# Fitting a nanobody to a methyltransferase domain

The surface this nanobody covers is a patch of short strands and loops, where valines and phenylalanines lie among arginines and a few acidic side chains. It belongs to a methyltransferase domain-containing protein from an Acidobacteriota bacterium.

The target sequence: MLRVTREELLDHDLGTEEEVRASLEDLWRINRRLGGVSSNLKLLERFFAKTGPHAVRVLDVGAGDARLARRLREKLAAQKIRADIVALDRRPSHLGMSVNGDRLPSVAADVFRLPFRNEAFDVVMCNLFFHHFSGETARDLLGRMADAAREAVLVNDLERHWLAYSFIRCARPFARSRITRHDGPASVRQAYTRPELEALVREAGFMLFETMRLSPFRWGLILWKA

The starting nanobody: QVQLQESGGGSVQAGGSLRLSCVASGSLNDYDMLDWYRQAPGKQRELVAGIFGIDRIYYGDFVKGRFTISRDNAKNTVYLQMDSLKPEDTAVYYCAALIILPNGKIKDYWGHGTQVTVSS

Predicted complex (target, then binder):
């Protein structure tokens, strides 16, 4: 299955407030069903296996309404690991979709112009976000995230696979938002395979990294900062 | 508008100690990040130590237990106690403060810096 780049409606906020809210809810359901929480925990557990358990200051890039980030914080706390997470998304409307009083510190910014000093966070992570970028832009994004990270960059995204594509296509009638019905299949077609990801990481100049299978439909990447 | 004033820099011999202070206008509880950075000549600024929220303390890898960050809310002051100083610690040390606003914008403030020189 060849990689195809396609514009996503949610990235351009091309919808009513209700459509955007519905799409963020669909994304949370997709994350739950596709192992979004468990796969990100698996990636974090690999990180802590190398570094030892410790408190971490985390930037979540492309966080949407930050529901996944809050869930990860809760799961780590249950393991007695403190994670102080700042949620970052390009659109203030996405961050404003957070509905409960347990809000994370939230920043609306361009990921290519992160408003943070170098090494402001121990870990910089993103989930279901990296597949939007290709070529030089994807390499630049890795560089921006790495600059803000002190210990590691953690990336969790879809693997481009015909089974994942077929599943998302079959699930389209159950999506509440027209944004999700459009963006779901587009996301799988934009996804990387692991060999493509590894080549891109090397082209970006990173030598200390590892990739892994997080689930049937997800790969993980850890870029190690020395 | 926030003002940050560093003090306590100077020259010491290797193995010596210094205590840096950063006095902030307003309450320290209003800041999401209170950090010390340093910049050696010809190098980029790097994190030395930081406080997230009230009490979440973080250190740069090179610190290795030699420095301690703390805060005194009554004096609106952040401290950096630097012990076992090495010539590699020679740099300008900057206090930095960041506020994350409810609308997702940030306010980012820097002090003017204080020089620390460690002679061998």
């Amino acid at each position: 299955m060849l990689r195809v780049t396609r514009e996503e409606l949610l990235d351009h906020d091309l919808g009513t407030e209700e459509e955007v809210r519905a799409s963020l809810e669909d994304l949370w359901r997709i994350n739950r069903r596709l192992g979004g929480v468990s796969s990100n925990l698996k990636l974090l557990e690999r990180f802590f296996a190398k570094t030892g358990p410790h408190a971490v200051r985390v930037l979540d890039v492309g966080a949407g309404d930050a529901r996944l980030a809050r869930r990860l914080r809760e799961k780590l706390a249950a393991q007695k690991i403190r994670a102080d997470i700042v949620a970052l998304d390009r659109r203030p409307s996405h961050l404003g979709m957070s509905v409960n009083g347990d809000r994370l510190p939230s920043v609306a910014a361009d990921v290519f112009r992160l408003p943070f000093r170098n090494e402001a966070f121990d870990v910089v992570m993103c989930n279901l976000f990296f597949h939007h970028f290709s070529g030089e832009t994807a390499r630049d994004l890795l560089g921006r995230m790495a600059d803000a990270a002190r210990e590691a960059v953690l990336v969790n995204d879809l693997e481009r696979h015909w089974l994942a594509y077929s599943f998302i296509r079959c699930a389209r009638p159950f999506a509440r938002s027209r944004i999700t019905r459009h963006d779901g299949p587009a996301s799988v077609r934009q996804a990387y395979t692991r060999p493509e990801l590894e080549a891109l990481v090397r082209e970006a100049g990173f030598m200390l990294f590892e990739t892994m299978r997080l689930s049937p439909f997800r790969w993980g990447l850890i870029l190690w900062k020395a | 508008q926030v003002q940050l004033q560093e003090s306590g820099g100077g020259s010491v011999q290797a193995g010596g100690s210094l205590r840096l202070s950063c006095v902030a206008s307003g309450s320290l509880n209003d800041y999401d990040m209170l950090d010390w950075y340093r910049q050696a000549p010809g190098k980029q600024r790097e994190l030395v130590a930081g406080i997230f929220g009230i009490d979440r303390i973080y250190y740069g890898d090179f610190v290795k237990g030699r420095f301690t960050i703390s805060r005194d809310n009554a004096k609106n002051t952040v401290y950096l106690q630097m012990d076992s100083l090495k010539p590699e610690d020679t740099a300008v040390y900057y206090c930095a403060a960041l506020i994350i606003l409810p609308n997702g914008k940030i306010k980012d403030y820097w002090g003017h810096g204080t020089q620390v020189t460690v002679s061998s």

All structures and outcomes here are computed predictions, untested by experiment. Residues are numbered sequentially along each chain, not by an antibody scheme. Each variant is compared with the working design, the best one so far.

## 1. What does Tyr58 to Glu do?

The binder's Tyr58, in CDR2, rests against the target's Ala55, Val56 and Arg57 and hydrogen-bonds to Asp84 and the Val56 backbone. Glutamate here is predicted to be strongly deleterious. No reliable binding pose emerges, perhaps because the ring is gone and a negative charge would face Asp84.

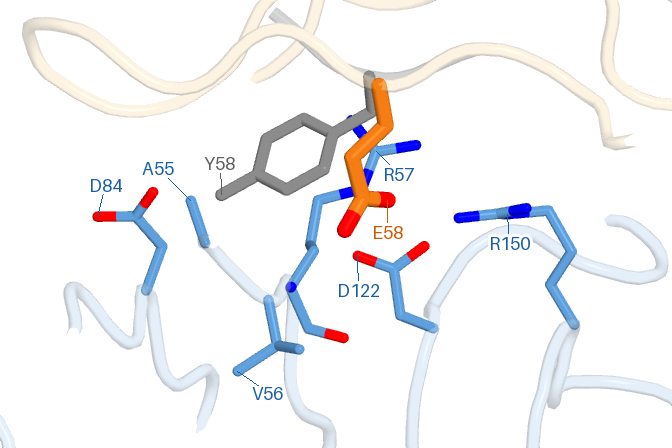
Tyr58 to Glu, overlaid on the earlier pose, with the old side chain gray, the new one orange and target residues including Val56, Arg57 and Asp84 blue. Dashes in these pictures mark polar contacts in a single prediction; the discussion ignores those that don't recur across predictions.

## 2. How does Ile106 to His fare?

In CDR3, the binder's Ile106 touches the target's Val107 and Pro115. The substitution is expected to hurt badly, and the nanobody can no longer be placed with confidence. A bulky, polar ring probably suits this nonpolar spot poorly.

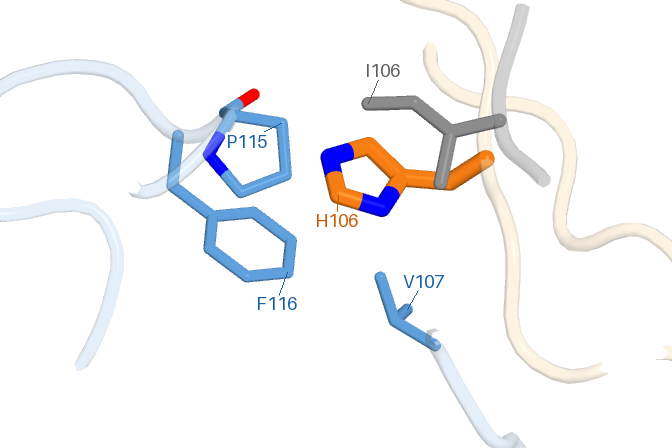
Ile106 to His, overlaid on the earlier pose, near target Val107, Pro115 and Phe116.

## 3. What follows from Ile51 to Glu?

Ile51 of the binder's CDR2 only grazes the target's Arg57. Replacing it is predicted to be deleterious, and the pose becomes uncertain. So faint a contact hardly explains this; the isoleucine may instead support its own loop.

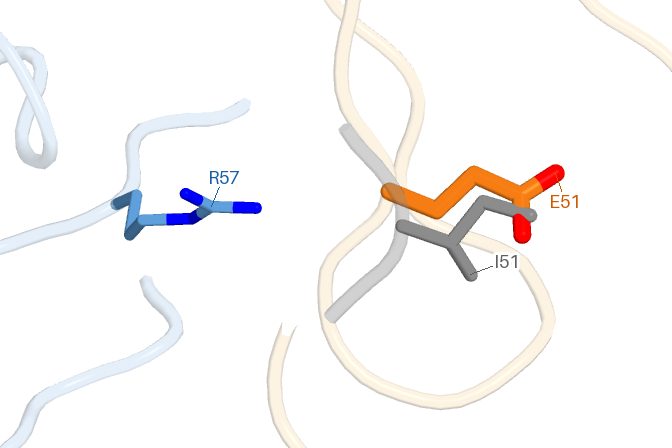
Ile51 to Glu, with target Arg57.

## 4. Does Pro102 to Asp matter?

The binder's Pro102, in CDR3, has no lasting contact with the target. Aspartate is expected to help, and it joins the working design.

Asp102 finds no regular partner either, although the binder's Tyr37 gains a hydrogen bond to the target's Arg117. The benefit may be indirect, arising from altered loop flexibility or extra negative charge opposite an arginine-rich surface.

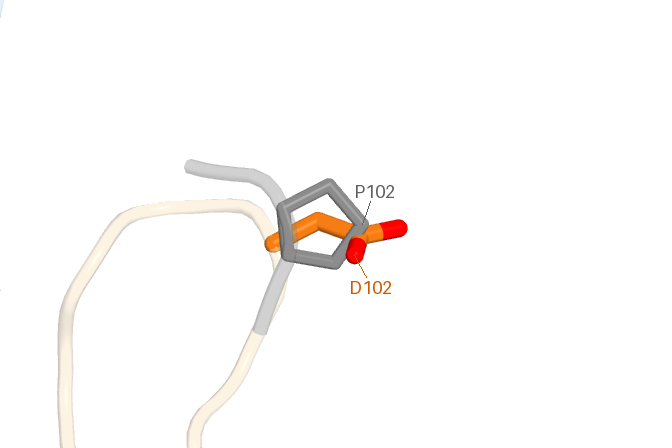
Pro102 to Asp, with no target residue near enough to draw.

## 5. What happens with Tyr58 to Arg?

The binder's Tyr58 lies against target residues Ala55, Val56, Arg57 and Asp84, with its hydrogen bonds intact. The prediction for arginine is deleterious.

The new side chain forms a salt bridge with the target's Asp122 and hydrogen-bonds to the backbone of Glu119 and Ala120. It also touches Arg57 and approaches Arg150, both positive. That repulsion and the lost tyrosine contacts likely outweigh the new bonds.

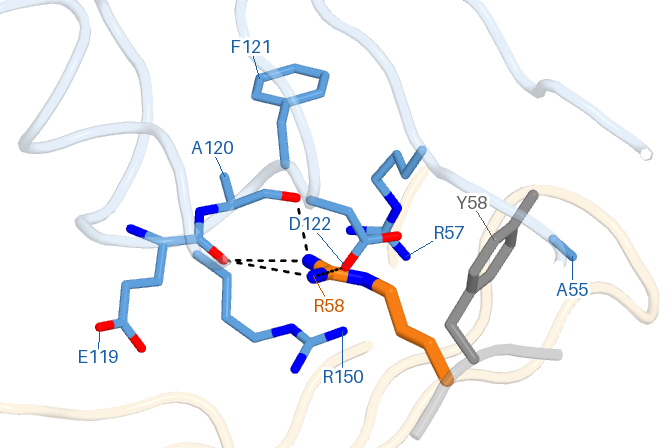
Tyr58 to Arg, with target Arg57, Glu119, Ala120, Asp122 and Arg150.

## 6. What comes of Ile106 to Ala?

The binder's Ile106 now contacts the target's Phe116 as well as Val107 and Pro115. Alanine is predicted to be strongly beneficial and is carried forward alongside Asp102.

Ala106 still reaches Val107 and Pro115. Elsewhere, binder Tyr37 gains a hydrogen bond to the target's Glu119 backbone, binder Phe52 meets target Pro105, and the binder's Ile57 backbone bonds to target Arg82. The binder gives up Asp61's salt bridge to target Arg150 and Leu98's contact with target Arg117. A smaller side chain plausibly lets the whole nanobody settle into a better fit.

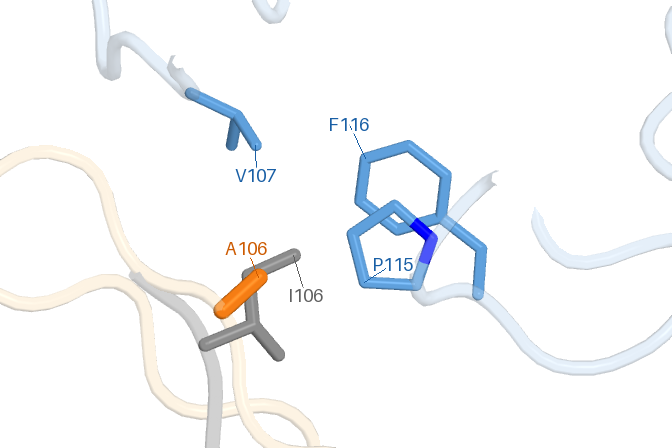
Ile106 to Ala, beside target Val107, Pro115 and Phe116.

## 7. How does Tyr58 to Arg behave alongside Ala106?

In the updated working design, Tyr58 keeps its target partners, Ala55 through Arg57 and Asp84. Arginine is again expected to hurt. It bonds to the target's Glu119, Ala120 and Asp122 as before, and its closeness to Arg57 and Arg150 probably remains costly.

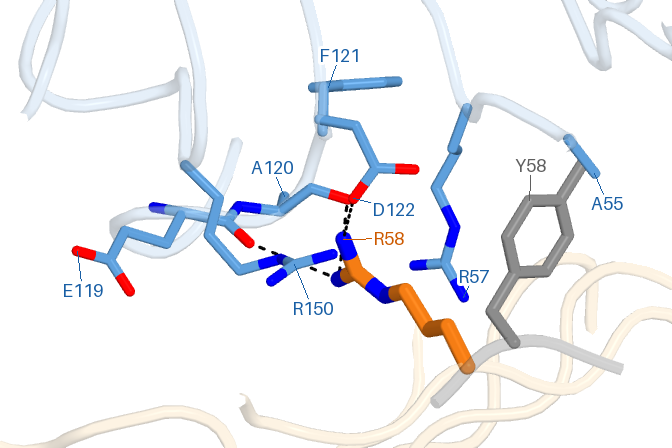
Tyr58 to Arg, among target Arg57, Asp122, Arg150 and their neighbors.

## 8. What is the effect of Asp35 to Tyr?

From the binder's CDR1, Asp35 makes salt bridges with the target's Arg57 and Arg117. A large deleterious effect is predicted, with no dependable pose. Tyrosine cannot supply that charge pairing and may also crowd the arginines.

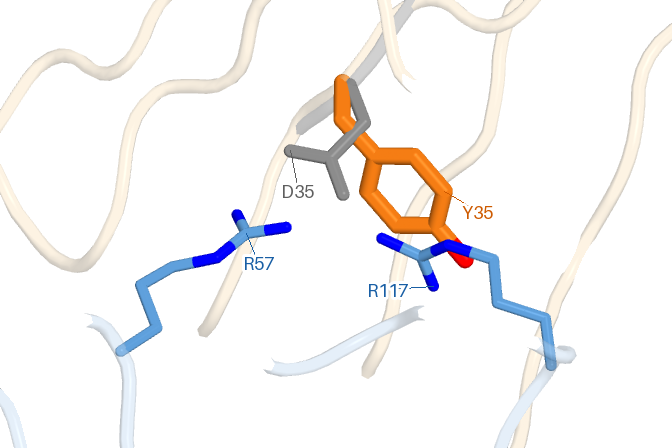
Asp35 to Tyr, overlaid on the earlier pose, with target Arg57 and Arg117.

## 9. What does Tyr58 to Trp change?

The binder's Tyr58 combines packing along target Ala55 through Arg57 with hydrogen bonds to Val56 and Asp84. Tryptophan is expected to hurt considerably.

Its ring lies against the target's Arg150 instead, and the binder loses the bonds from Tyr37 to target Glu119 and from Ile57 to target Arg82. The larger ring apparently cannot take tyrosine's place.

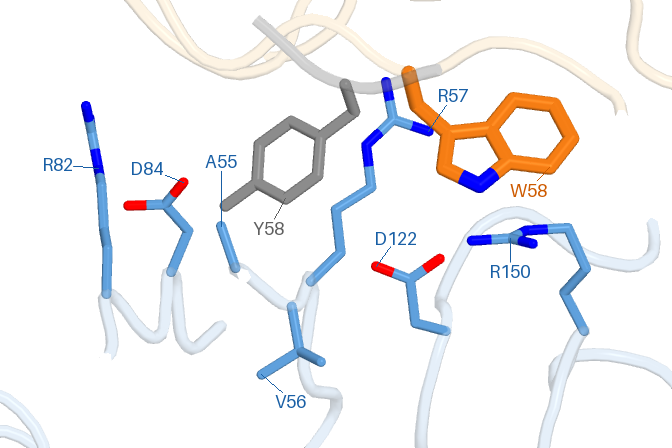
Tyr58 to Trp, with target Arg57, Arg82, Asp84 and Arg150.

## 10. How does Ile57 to Glu turn out?

Ile57, in the binder's CDR2, hydrogen-bonds to the target's Arg82 through its own backbone. This substitution is predicted to be neutral, and the working design keeps isoleucine. Glu57 makes the same bond, which suggests that the side chain matters little here.

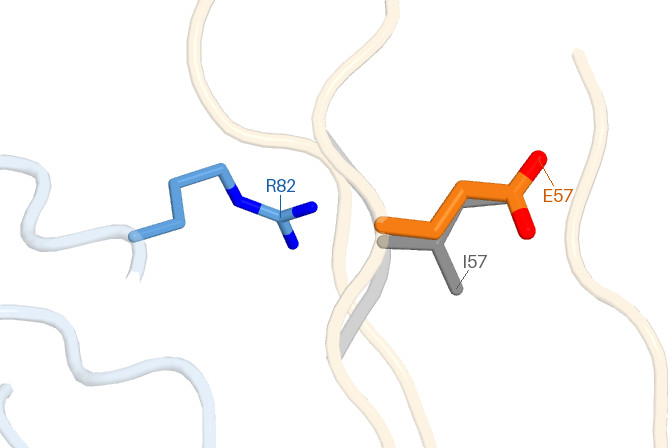
Ile57 to Glu, beside target Arg82.

## 11. Where does Ala96 to Tyr lead?

The binder's Ala96, in CDR3, sits against the target's Arg117. Tyrosine is expected to hurt.

It keeps that contact and adds a hydrogen bond to the arginine's backbone. However, binder Asp108 loses its packing and salt bridge with Arg117, and binder Tyr37 loses its bond to target Glu119. The added bulk seems to displace more useful interactions.

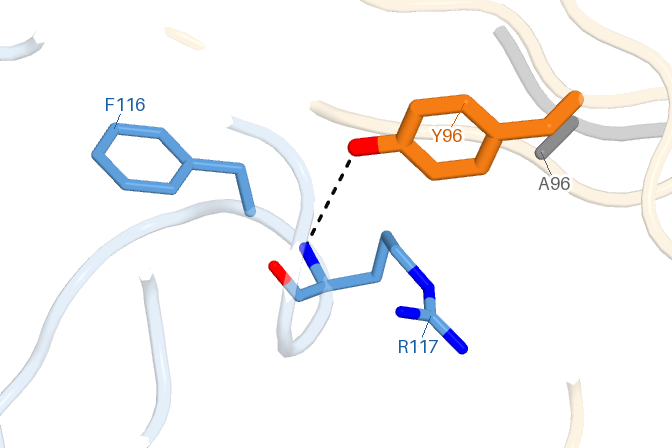
Ala96 to Tyr, near target Phe116 and Arg117.

## 12. What about Leu98 to Trp?

Leu98 in the binder's CDR3 leans on the target's Phe116. The variant is predicted to be highly deleterious and yields no trustworthy pose. There may be too little room for tryptophan, even beside an aromatic partner.

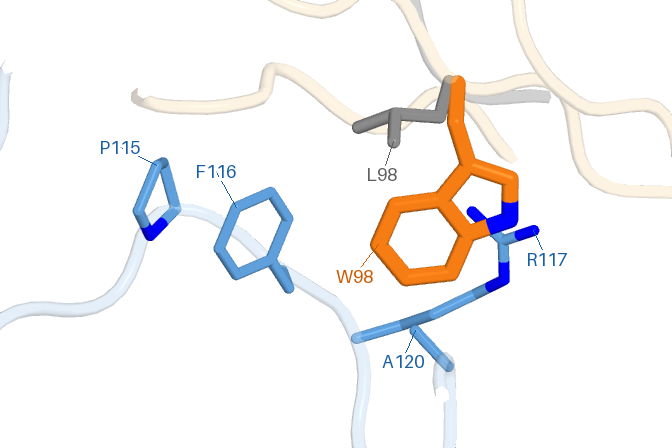
Leu98 to Trp, overlaid on the earlier pose, with target Pro115, Phe116, Arg117 and Ala120.

## 13. What does Ala106 to Val bring?

The binder's Ala106 touches the target's Val107 and Pro115. Valine is expected to hurt greatly.

Those local contacts survive, but the bonds from binder Tyr37 to target Glu119 and binder Ile57 to target Arg82, both gained with alanine, disappear. Together with isoleucine and histidine, this suggests that extra bulk here disturbs the fit elsewhere.

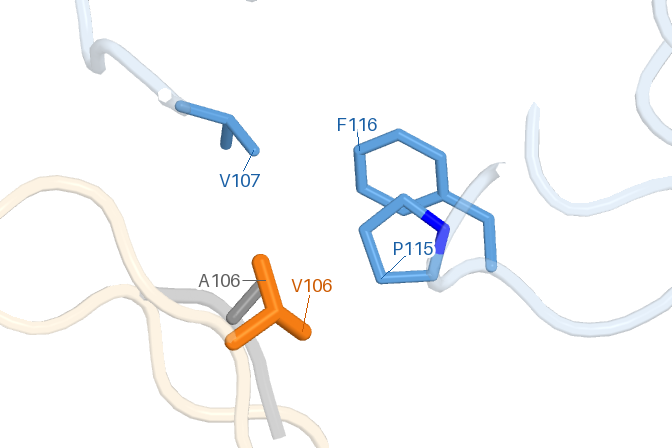
Ala106 to Val, beside target Val107, Pro115 and Phe116.

## 14. How does Tyr58 to His compare?

The binder's Tyr58 spans the target's Ala55, Val56, Arg57 and Asp84. Histidine is predicted to be deleterious.

It retains only the Ala55 contact, while binder Leu47 parts from target Arg150 and binder Phe52 from target Arg57. The shorter side chain probably cannot reach tyrosine's hydrogen-bond partners.

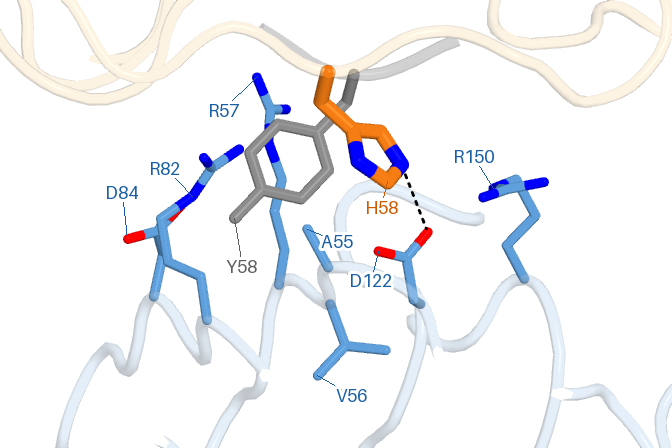
Tyr58 to His, with target Ala55, Val56, Arg57 and Asp84.

## The resulting design

The best design carries Pro102 to Asp and Ile106 to Ala. It is predicted to be far better than the starting nanobody, with a confidently modelled interface.

Its sequence: QVQLQESGGGSVQAGGSLRLSCVASGSLNDYDMLDWYRQAPGKQRELVAGIFGIDRIYYGDFVKGRFTISRDNAKNTVYLQMDSLKPEDTAVYYCAALIILDNGKAKDYWGHGTQVTVSS

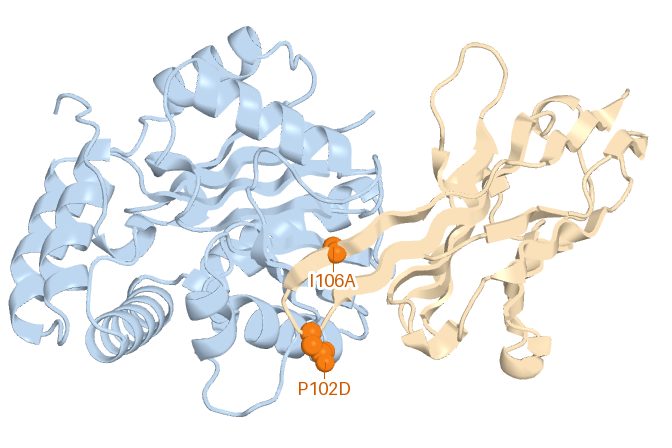
The final complex, with the target pale blue, the binder pale orange and the side chains of Asp102 and Ala106 as orange spheres.

## What this target wants from a binder

The predictions favor acidic and aromatic partners for the target's Arg57 and Arg117. The binder's Asp35 pairs with both. Its Met33, Phe52 and Tyr58 surround Arg57, while its Tyr37, Asp108 and Trp110 engage Arg117. At binder position 58, tyrosine is preferred over every replacement tried, probably because it both packs and hydrogen-bonds.

The target's nonpolar stretch of Val86, Val107, Pro115 and Phe116 is met by the binder's aliphatic Leu98, Ile100 and Ala106. The predictions favor keeping binder positions 96 and 106 small, with isoleucine at 51 and aspartate at 102. They argue against large rings at 35, 96, 98 or 106, and against charge of either sign at 58.